Mutating a minibinder against a bacterial AAA family ATPase

The target was an AAA family ATPase from Gammaproteobacteria, or possibly one domain of it.

Target sequence: MILAQEYEEVIDAIKKHLYPRRKYLIAIDGYPGTGKSSLSRFLAFKLEMPAIETDLLRVLEEEQPSYRLGELRNLIQSRHDQNRPVIVEGIFTLDTLDKIGLVPDYLIYVDNSEANCGYSLRHSMPEYLEKYKPHVLASYVCNTDFIKM

Starting minibinder: GLLFKKKRKEAANIVDPKERLKLLVEFANENYGGGDNTEEELEDIEDIKEIIKHVYRAADEEEKKEIIEMLKEQYEKAKGKVKEVIEEALEEIQ

Here is the predicted structure of the unmutated complex.
């Protein structure tokens, strides 16, 4: 994996929030295909903490993304019970976390000028963005235009 | 606007949620309090309101108290739309 300066800048910003290690919820949000998973894996490696990719928790029988919320809650809680941080990455993270009563302590929004949500998400993505405004609420906006989509 | 985006980047490095919000609210008081706000300035002011609510919700109980105290202090200094937004935020988080 080729390291990008944009990813190193995210590390520099978030490190200040992790000294000392503590119960902390980092969310990574953005359109599909913007490099969220790459960023998530980079942060997990550099910050020595696990990242939960919500795509792995999707309920497969549904047309619109929905998630196994109980399993997500348990994964997050197992870290936080030990006063340790965790990353959650996905396309609807504020909505998903809201449904289990959680608010991220630090929100990273991954922005790419060529991003689009495709036909299947043409209604749910705009509704999500309008309701939760992750691009407004982000603690850090990570631009990934260096990644061709 | 551009200056607000730069202030947001500065805020990203501030760990204490009360100080993080204070940076943004003080910026608005100093730069947007004069009246006759542009559409871009009004958008920034509304963004600050949403950021206040988000940060407050994420804060622990002691941090919540500090945020409220800071917002009340800024409210007393605030004018125009900025004052209205601080008041609305205080009403919505309490």
């Amino acid at each position: 994996m080729i390291l990008a300066q944009e990813y190193e800048e995210v590390i520099d910003a978030i490190k200040k929030h992790l000294y000392p290690r503590r119960k902390y919820l980092i969310a990574i949000d953005g359109y599909p295909g913007t490099g969220k998973s790459s960023l998530s894996r980079f942060l997990a490696f550099k910050l020595e903490m696990p990242a939960i990719e919500t795509d792995l928790l999707r309920v497969l029988e549904e047309e619109q993304p929905s998630y196994r919320l109980g399993e997500l809650r348990n994964l997050i809680q197992s870290r936080h019970d030990q006063n340790r941080p965790v990353i959650v990455e996905g396309i609807f993270t504020l909505d998903t976390l809201d449904k289990i009563g959680l608010v991220p302590d630090y929100l990273i929004y991954v922005d790419n000028s060529e991003a689009n949500c495709g036909y299947s998400l043409r209604h749910s993505m705009p509704e999500y963005l309008e309701k939760y405004k992750p691009h407004v609420l982000a603690s850090y906006v990570c631009n990934t235009d260096f990644i061709k989509m | 606007g551009l200056l607000f985006k730069k202030k947001r980047k500065e805020a990203a490095n501030i760990v204490d949620p009360k100080e993080r919000l204070k940076l943004l609210v003080e910026f608005a008081n100093e730069n947007y309090g004069g009246g006759d706000n542009t559409e871009e300035e009004l958008e920034d002011i509304e963004d600050i309101k949403e950021i206040i609510k988000h940060v407050y919700r994420a804060a622990d109980e002691e941090e919540k108290k500090e945020i409220i105290e800071m917002l009340k202090e800024q409210y007393e200094k605030a004018k125009g739309k900025v004052k209205e937004v601080i008041e609305e935020a205080l009403e919505e988080i309490q």

All structures and binding outcomes described here were predicted by computation, and none was measured.

The first step, R57K in the binder's third helix, left computed binding about the same. Like arginine, lysine formed a salt bridge with target D98 and lay against target V103, suggesting that either long, positively charged side chain could serve. The starting design was retained.

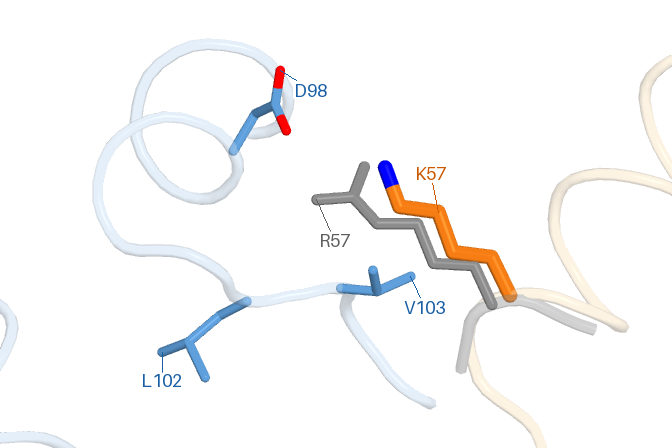
R57K beside target D98, L102 and V103, with the old side chain in gray, the new one in orange and target residues in blue. Here and below, any dashes link polar atoms that lie close in one sampled model; the text follows the consensus of the predictions, so the two can differ.

A12K, in the first helix, was predicted to impair binding severely. Alanine had made a backbone hydrogen bond to target H17, whereas the variant could not be placed reliably on the target. A backbone that approaches so closely may leave no room for lysine.

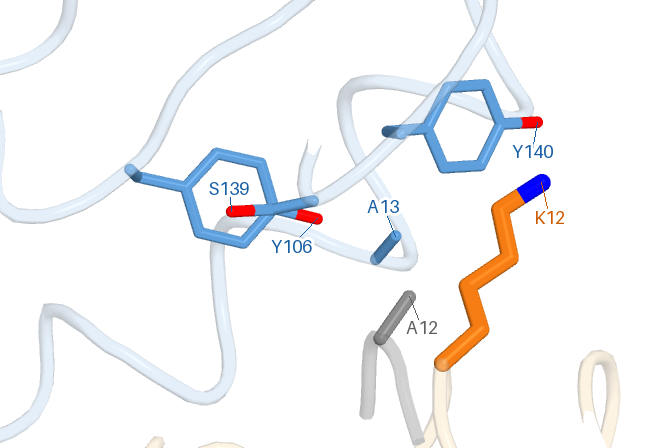
A12K laid onto the earlier design's pose, near target A13, Y106, S139 and Y140.

The pair R8Y/R20L, in the first and second helices, made a far poorer predicted binder. R8 had hydrogen-bonded to the backbone of target V136 and A138, while R20 only grazed target H17. No dependable complex emerged, and the damage could not be assigned to either mutation alone.

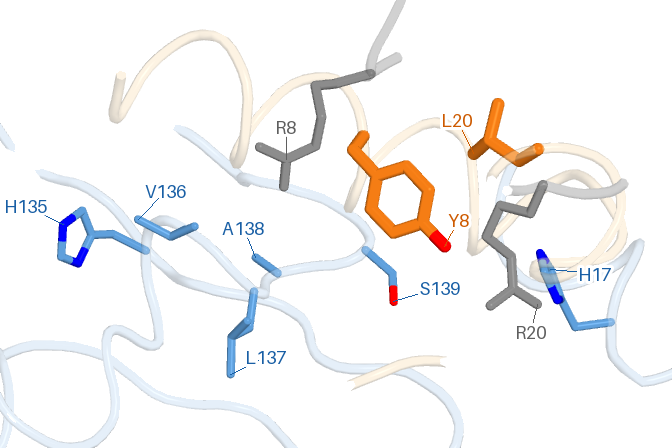
R8Y/R20L laid onto the earlier design's pose, with target H17 and H135 through S139.

With I51Q, in the third helix, computed binding went down sharply. Isoleucine had only brushed target V136 and L137, yet the variant had no convincing binding position. A polar amide may be unwelcome beside these hydrophobic residues, or isoleucine may support the binder's own fold.

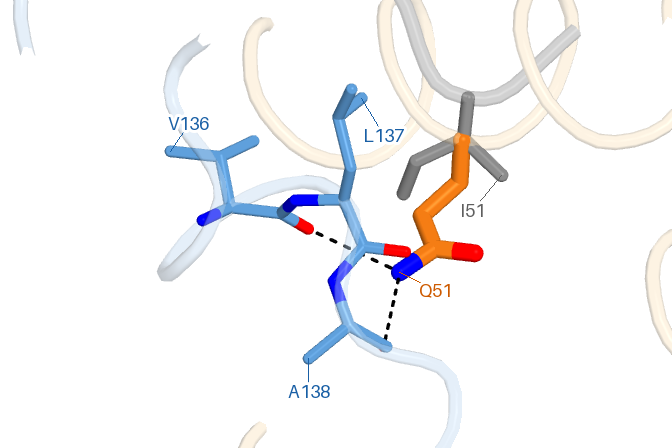
I51Q next to target V136, L137 and A138.

V15P, in the loop after the first helix, was predicted to improve binding. Valine had rested against target K16 and H17. Proline kept only the H17 contact, but binder A12 gained a backbone hydrogen bond to target Y106. Proline restricts the backbone and may have held the loop in a useful shape. This became the best design so far.

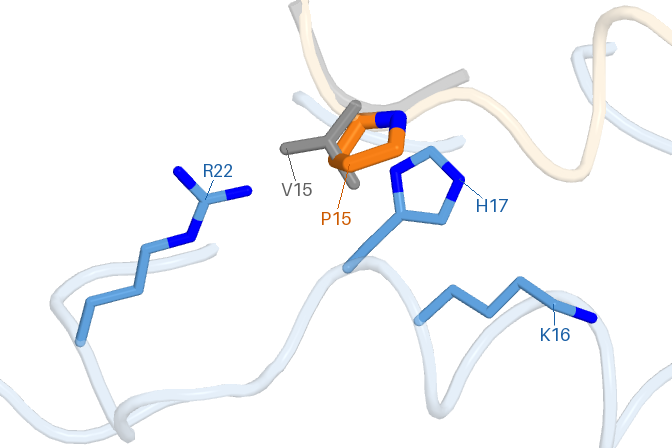
V15P with target K16, H17 and R22.

D47E, in the third helix, scored far below that design in predicted binding. Aspartate had sat against target V136, and with glutamate the model found no trustworthy arrangement. Since the charge was unchanged, the extra length was the likelier problem.

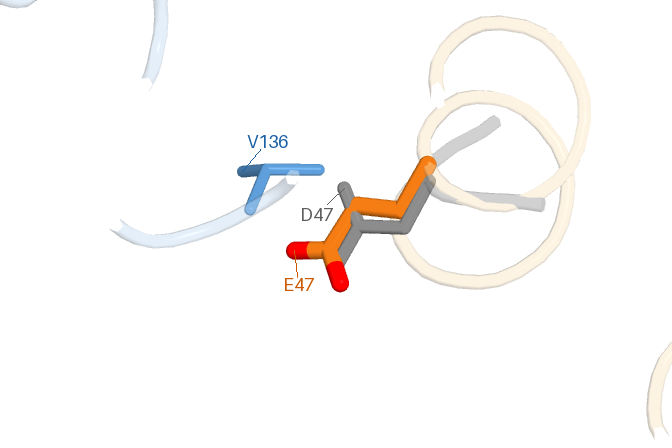
D47E beside target V136.

Computed binding also fell steeply with P15E. Proline's contact with target H17 gave way to an uncertain complex. Although an acid might seem suited to the nearby target K16 and R22, this loop position apparently preferred a compact, nonpolar residue, so proline stayed.

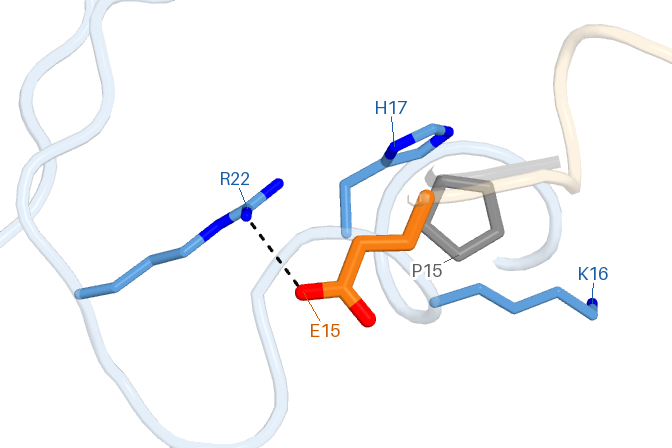
P15E near target K16, H17 and R22.

I14H, in the same loop, was a poorer predicted binder and was dropped. Both side chains made only marginal contact with target H17. Binder R20 gained a hydrogen bond to the backbone of target D105, but binder N13, H54 and R57 lost their packing against target K16, P104 and V103, respectively. The mutation seemed to shift how the whole binder sat.

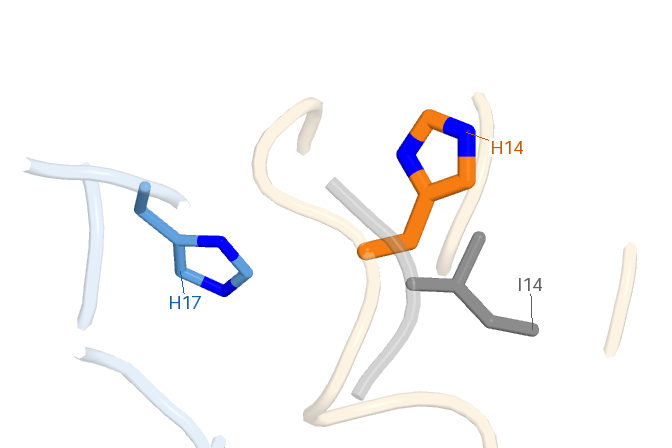
I14H alongside target H17.

H54F, in the third helix, was predicted to be advantageous. Histidine had touched target P104 and L137. Phenylalanine kept both and also reached target L94, V103 and L107, while binder P15 picked up target K16. A wholly nonpolar ring probably suited this hydrophobic pocket better than a polar one. The mutation was carried forward.

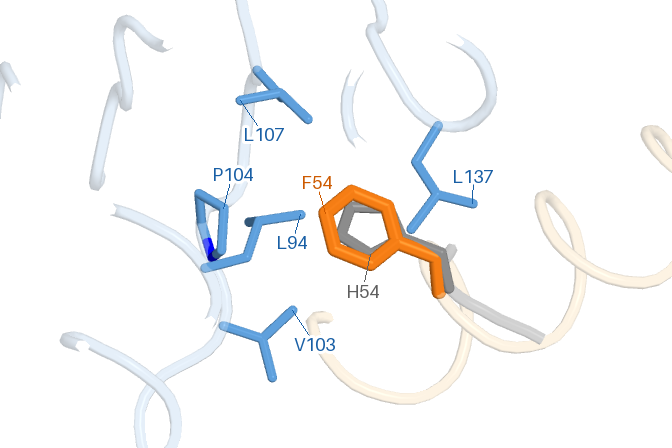
H54F among target L94, V103, P104, L107 and L137.

R8W, in the first helix, sent computed binding far down. Tryptophan preserved the hydrogen bond to the backbone of target A138 but not the one to V136, and binder N13 lost its hydrogen bond and packing with target K16. Arginine's flexible reach and multiple donor groups may fit exposed backbone carbonyls better than a rigid ring does.

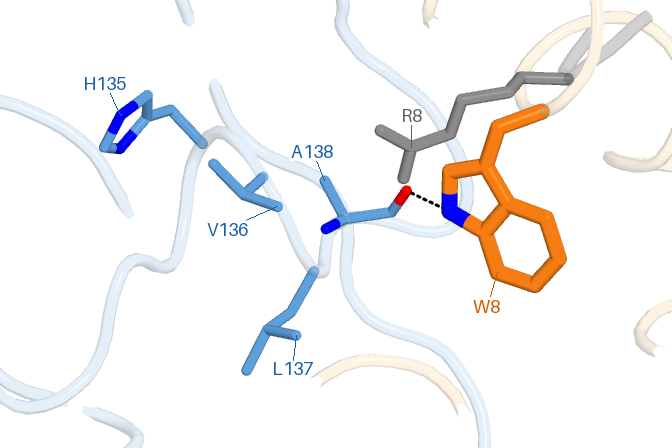
R8W with target H135, V136, L137 and A138.

F54G/R57W, both in the third helix, was predicted to be highly damaging. The pair removed the ring from the hydrophobic pocket and the charge that paired with target D98, and no reliable complex was obtained. Either loss could have been responsible.

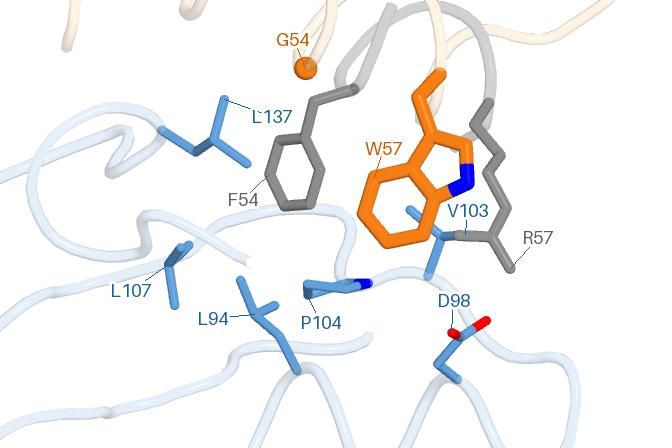
F54G/R57W with target L94, D98, V103, P104, L107 and L137.

A12V, in the first helix, gave a much poorer predicted binder. Alanine's backbone had been hydrogen-bonding to target H17 and Y106, but the valine variant could not be positioned with confidence. Together with the lysine result, this suggested a space too tight for even a modestly larger side chain.

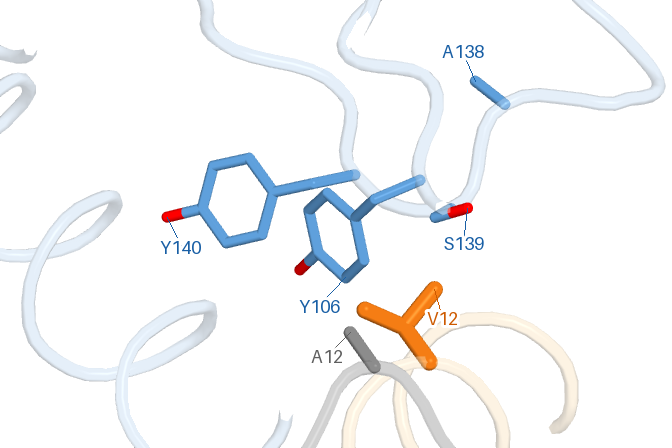
A12V near target Y106, A138, S139 and Y140.

On its own, R57W was predicted to impair binding greatly. Tryptophan still lay against target V103 but could not form the salt bridge to D98. Because lysine had been tolerated, the lost charge or the added bulk was the probable cause. This mutation could thus have accounted for much of the harm when paired with F54G.

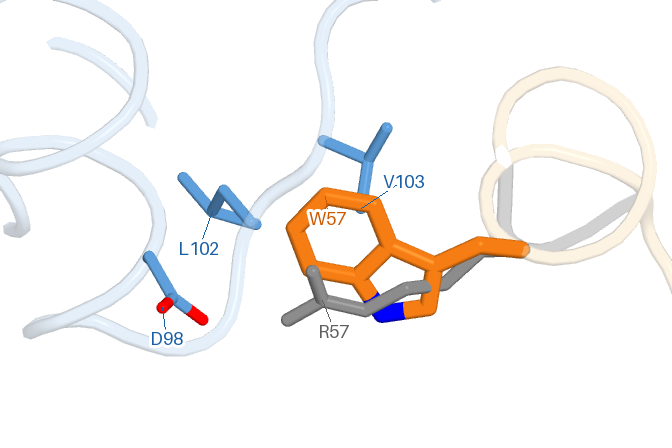
R57W beside target D98, L102 and V103.

Computed binding went up with E50L, in the third helix. Glutamate had scarcely reached target L137, whereas leucine settled against target K133. Lysine has a long hydrocarbon stem that can serve as a packing surface, which may explain why a nonpolar neighbor did better than an acid. This variant became the best design so far.

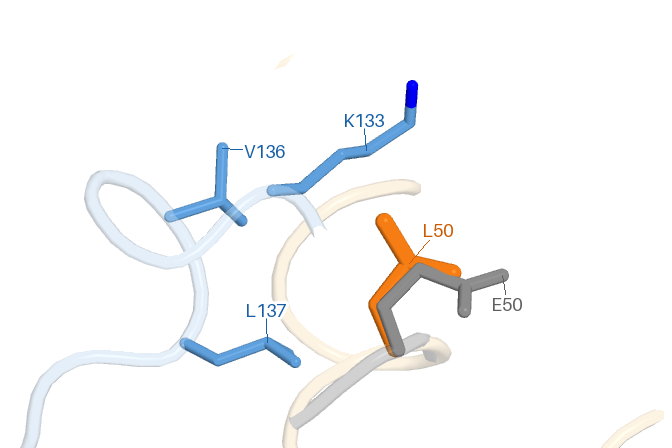
E50L with target K133, V136 and L137.

F54Y scored far below it in predicted binding. Tyrosine retained the contacts with target V103, P104 and L137 but lost L94 and L107. Its hydroxyl, the only difference, was probably hard to accommodate in a nonpolar pocket, and phenylalanine was kept.

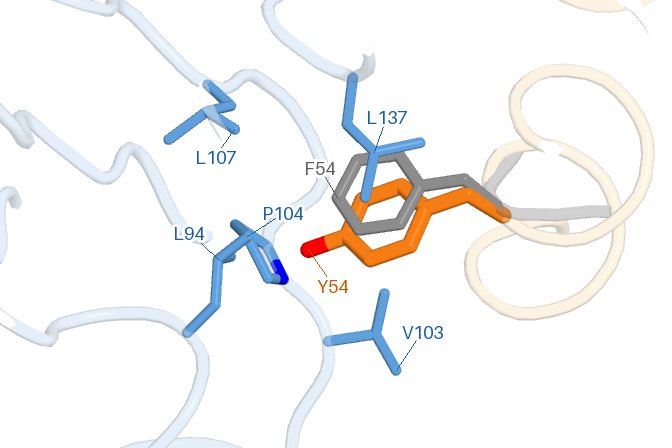
F54Y among target L94, V103, P104, L107 and L137.

F4Y, in the first helix, produced a better predicted binder and was adopted. Neither residue made lasting contact with the target, so the contacts did not explain the gain.

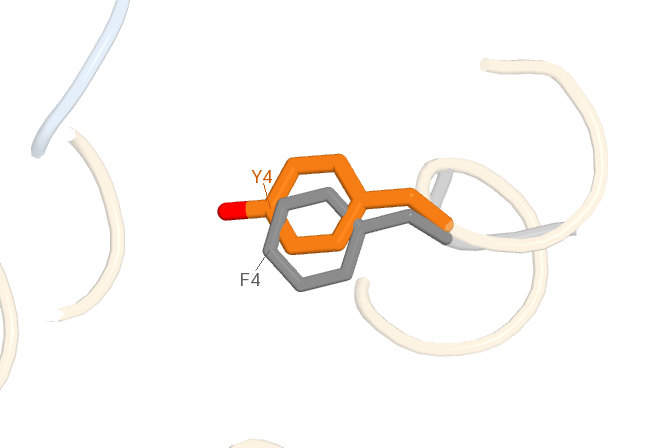
F4Y, with no target residue close enough to be drawn.

I14M/A58G, in the loop and the third helix, raised computed binding and was also kept. Position 14 traded a light touch on target H17 for one on Y106, and glycine loosened alanine's contact with target V103. Elsewhere, binder K9 gained a salt bridge to target E6, binder A12 packed against target Y140, and binder P15 met target A13. Binder N13 lost target K16, and binder F54 lost target L107. The binder appeared to have settled slightly differently, though neither mutation could be credited alone.

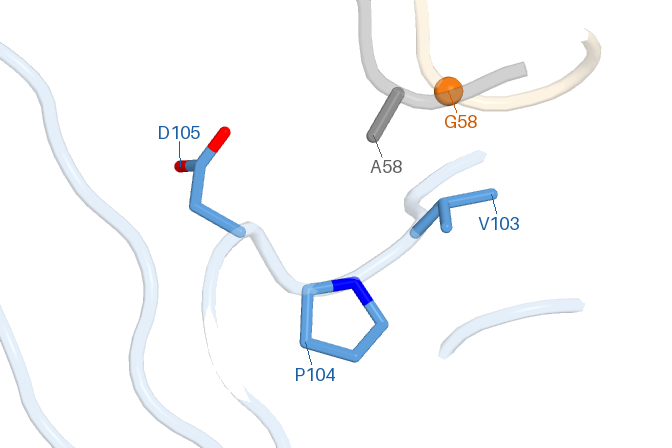
A58G near target V103, P104 and D105.

I51L/F54L, in the third helix, was predicted to be very damaging. I51 had skimmed target V136 and L137, and F54 had nestled among target L94, V103, P104 and L137. With both replaced, no credible binding arrangement remained. Hydrophobicity alone seemed insufficient, but the step did not reveal which side chain's shape mattered.

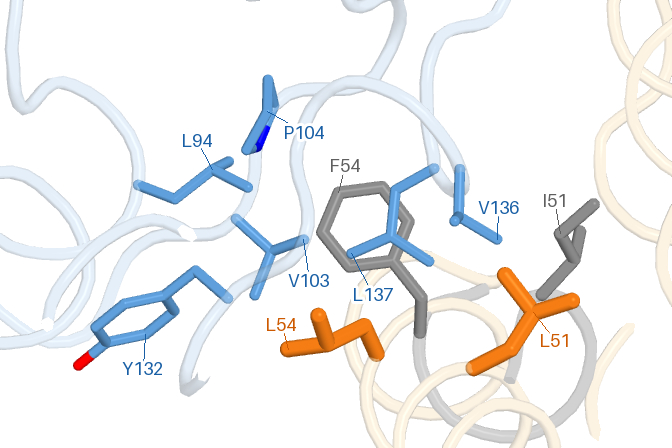
I51L/F54L with target L94, V103, P104, Y132, V136 and L137.

The best design overall carried F4Y/I14M/V15P/E50L/H54F/A58G. It was a far better predicted binder than the starting design, and its interface was modelled with confidence.

Final minibinder: GLLYKKKRKEAANMPDPKERLKLLVEFANENYGGGDNTEEELEDIEDIKLIIKFVYRGADEEEKKEIIEMLKEQYEKAKGKVKEVIEEALEEIQ

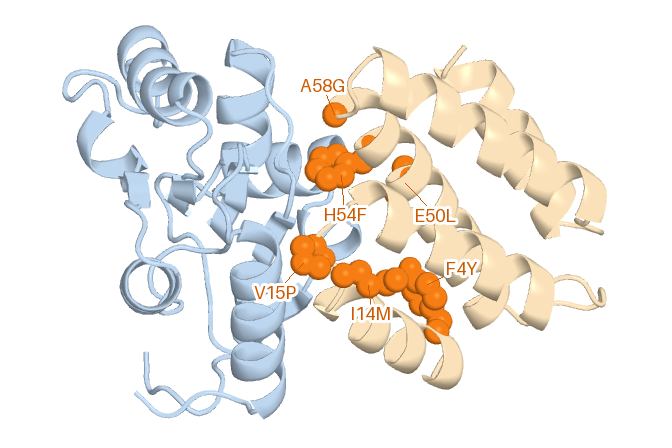
The whole final complex, with the target in pale blue, the binder in pale orange and side chains that differ from the start as orange spheres.

Along the binder's third helix, the predictions favored phenylalanine at 54, set in the pocket of target L94, V103, P104 and L137, where histidine and tyrosine both did worse. Around it they favored leucine at 50 against target K133, the short aspartate at 47 against target V136, and isoleucine at 51. Position 57 suited arginine or lysine, although the final model kept only its packing against target V103, so the D98 salt bridge may not be essential.

In the first helix and loop, the predictions favored a small alanine at 12, close to target Y106 and Y140, and proline at 15, which ended up against target A13, I14 and H17 with a backbone hydrogen bond to target Y24. Polar contacts completed the final interface: binder R8 bonded to the backbone of target A138, binder K9 paired with target E6, and binder R20 bonded to target S139 and the D105 backbone. Binder P17 also rested on target D105, though neither it nor K9 was ever mutated.

The predictions argued against larger side chains at binder positions 12 and 47, tryptophan at 8 or 57, histidine at 14, glutamate at 15, and polar groups at 51 or 54. Overall, they favored closely fitted nonpolar side chains on the target's hydrophobic surfaces, with long, basic ones at the edges.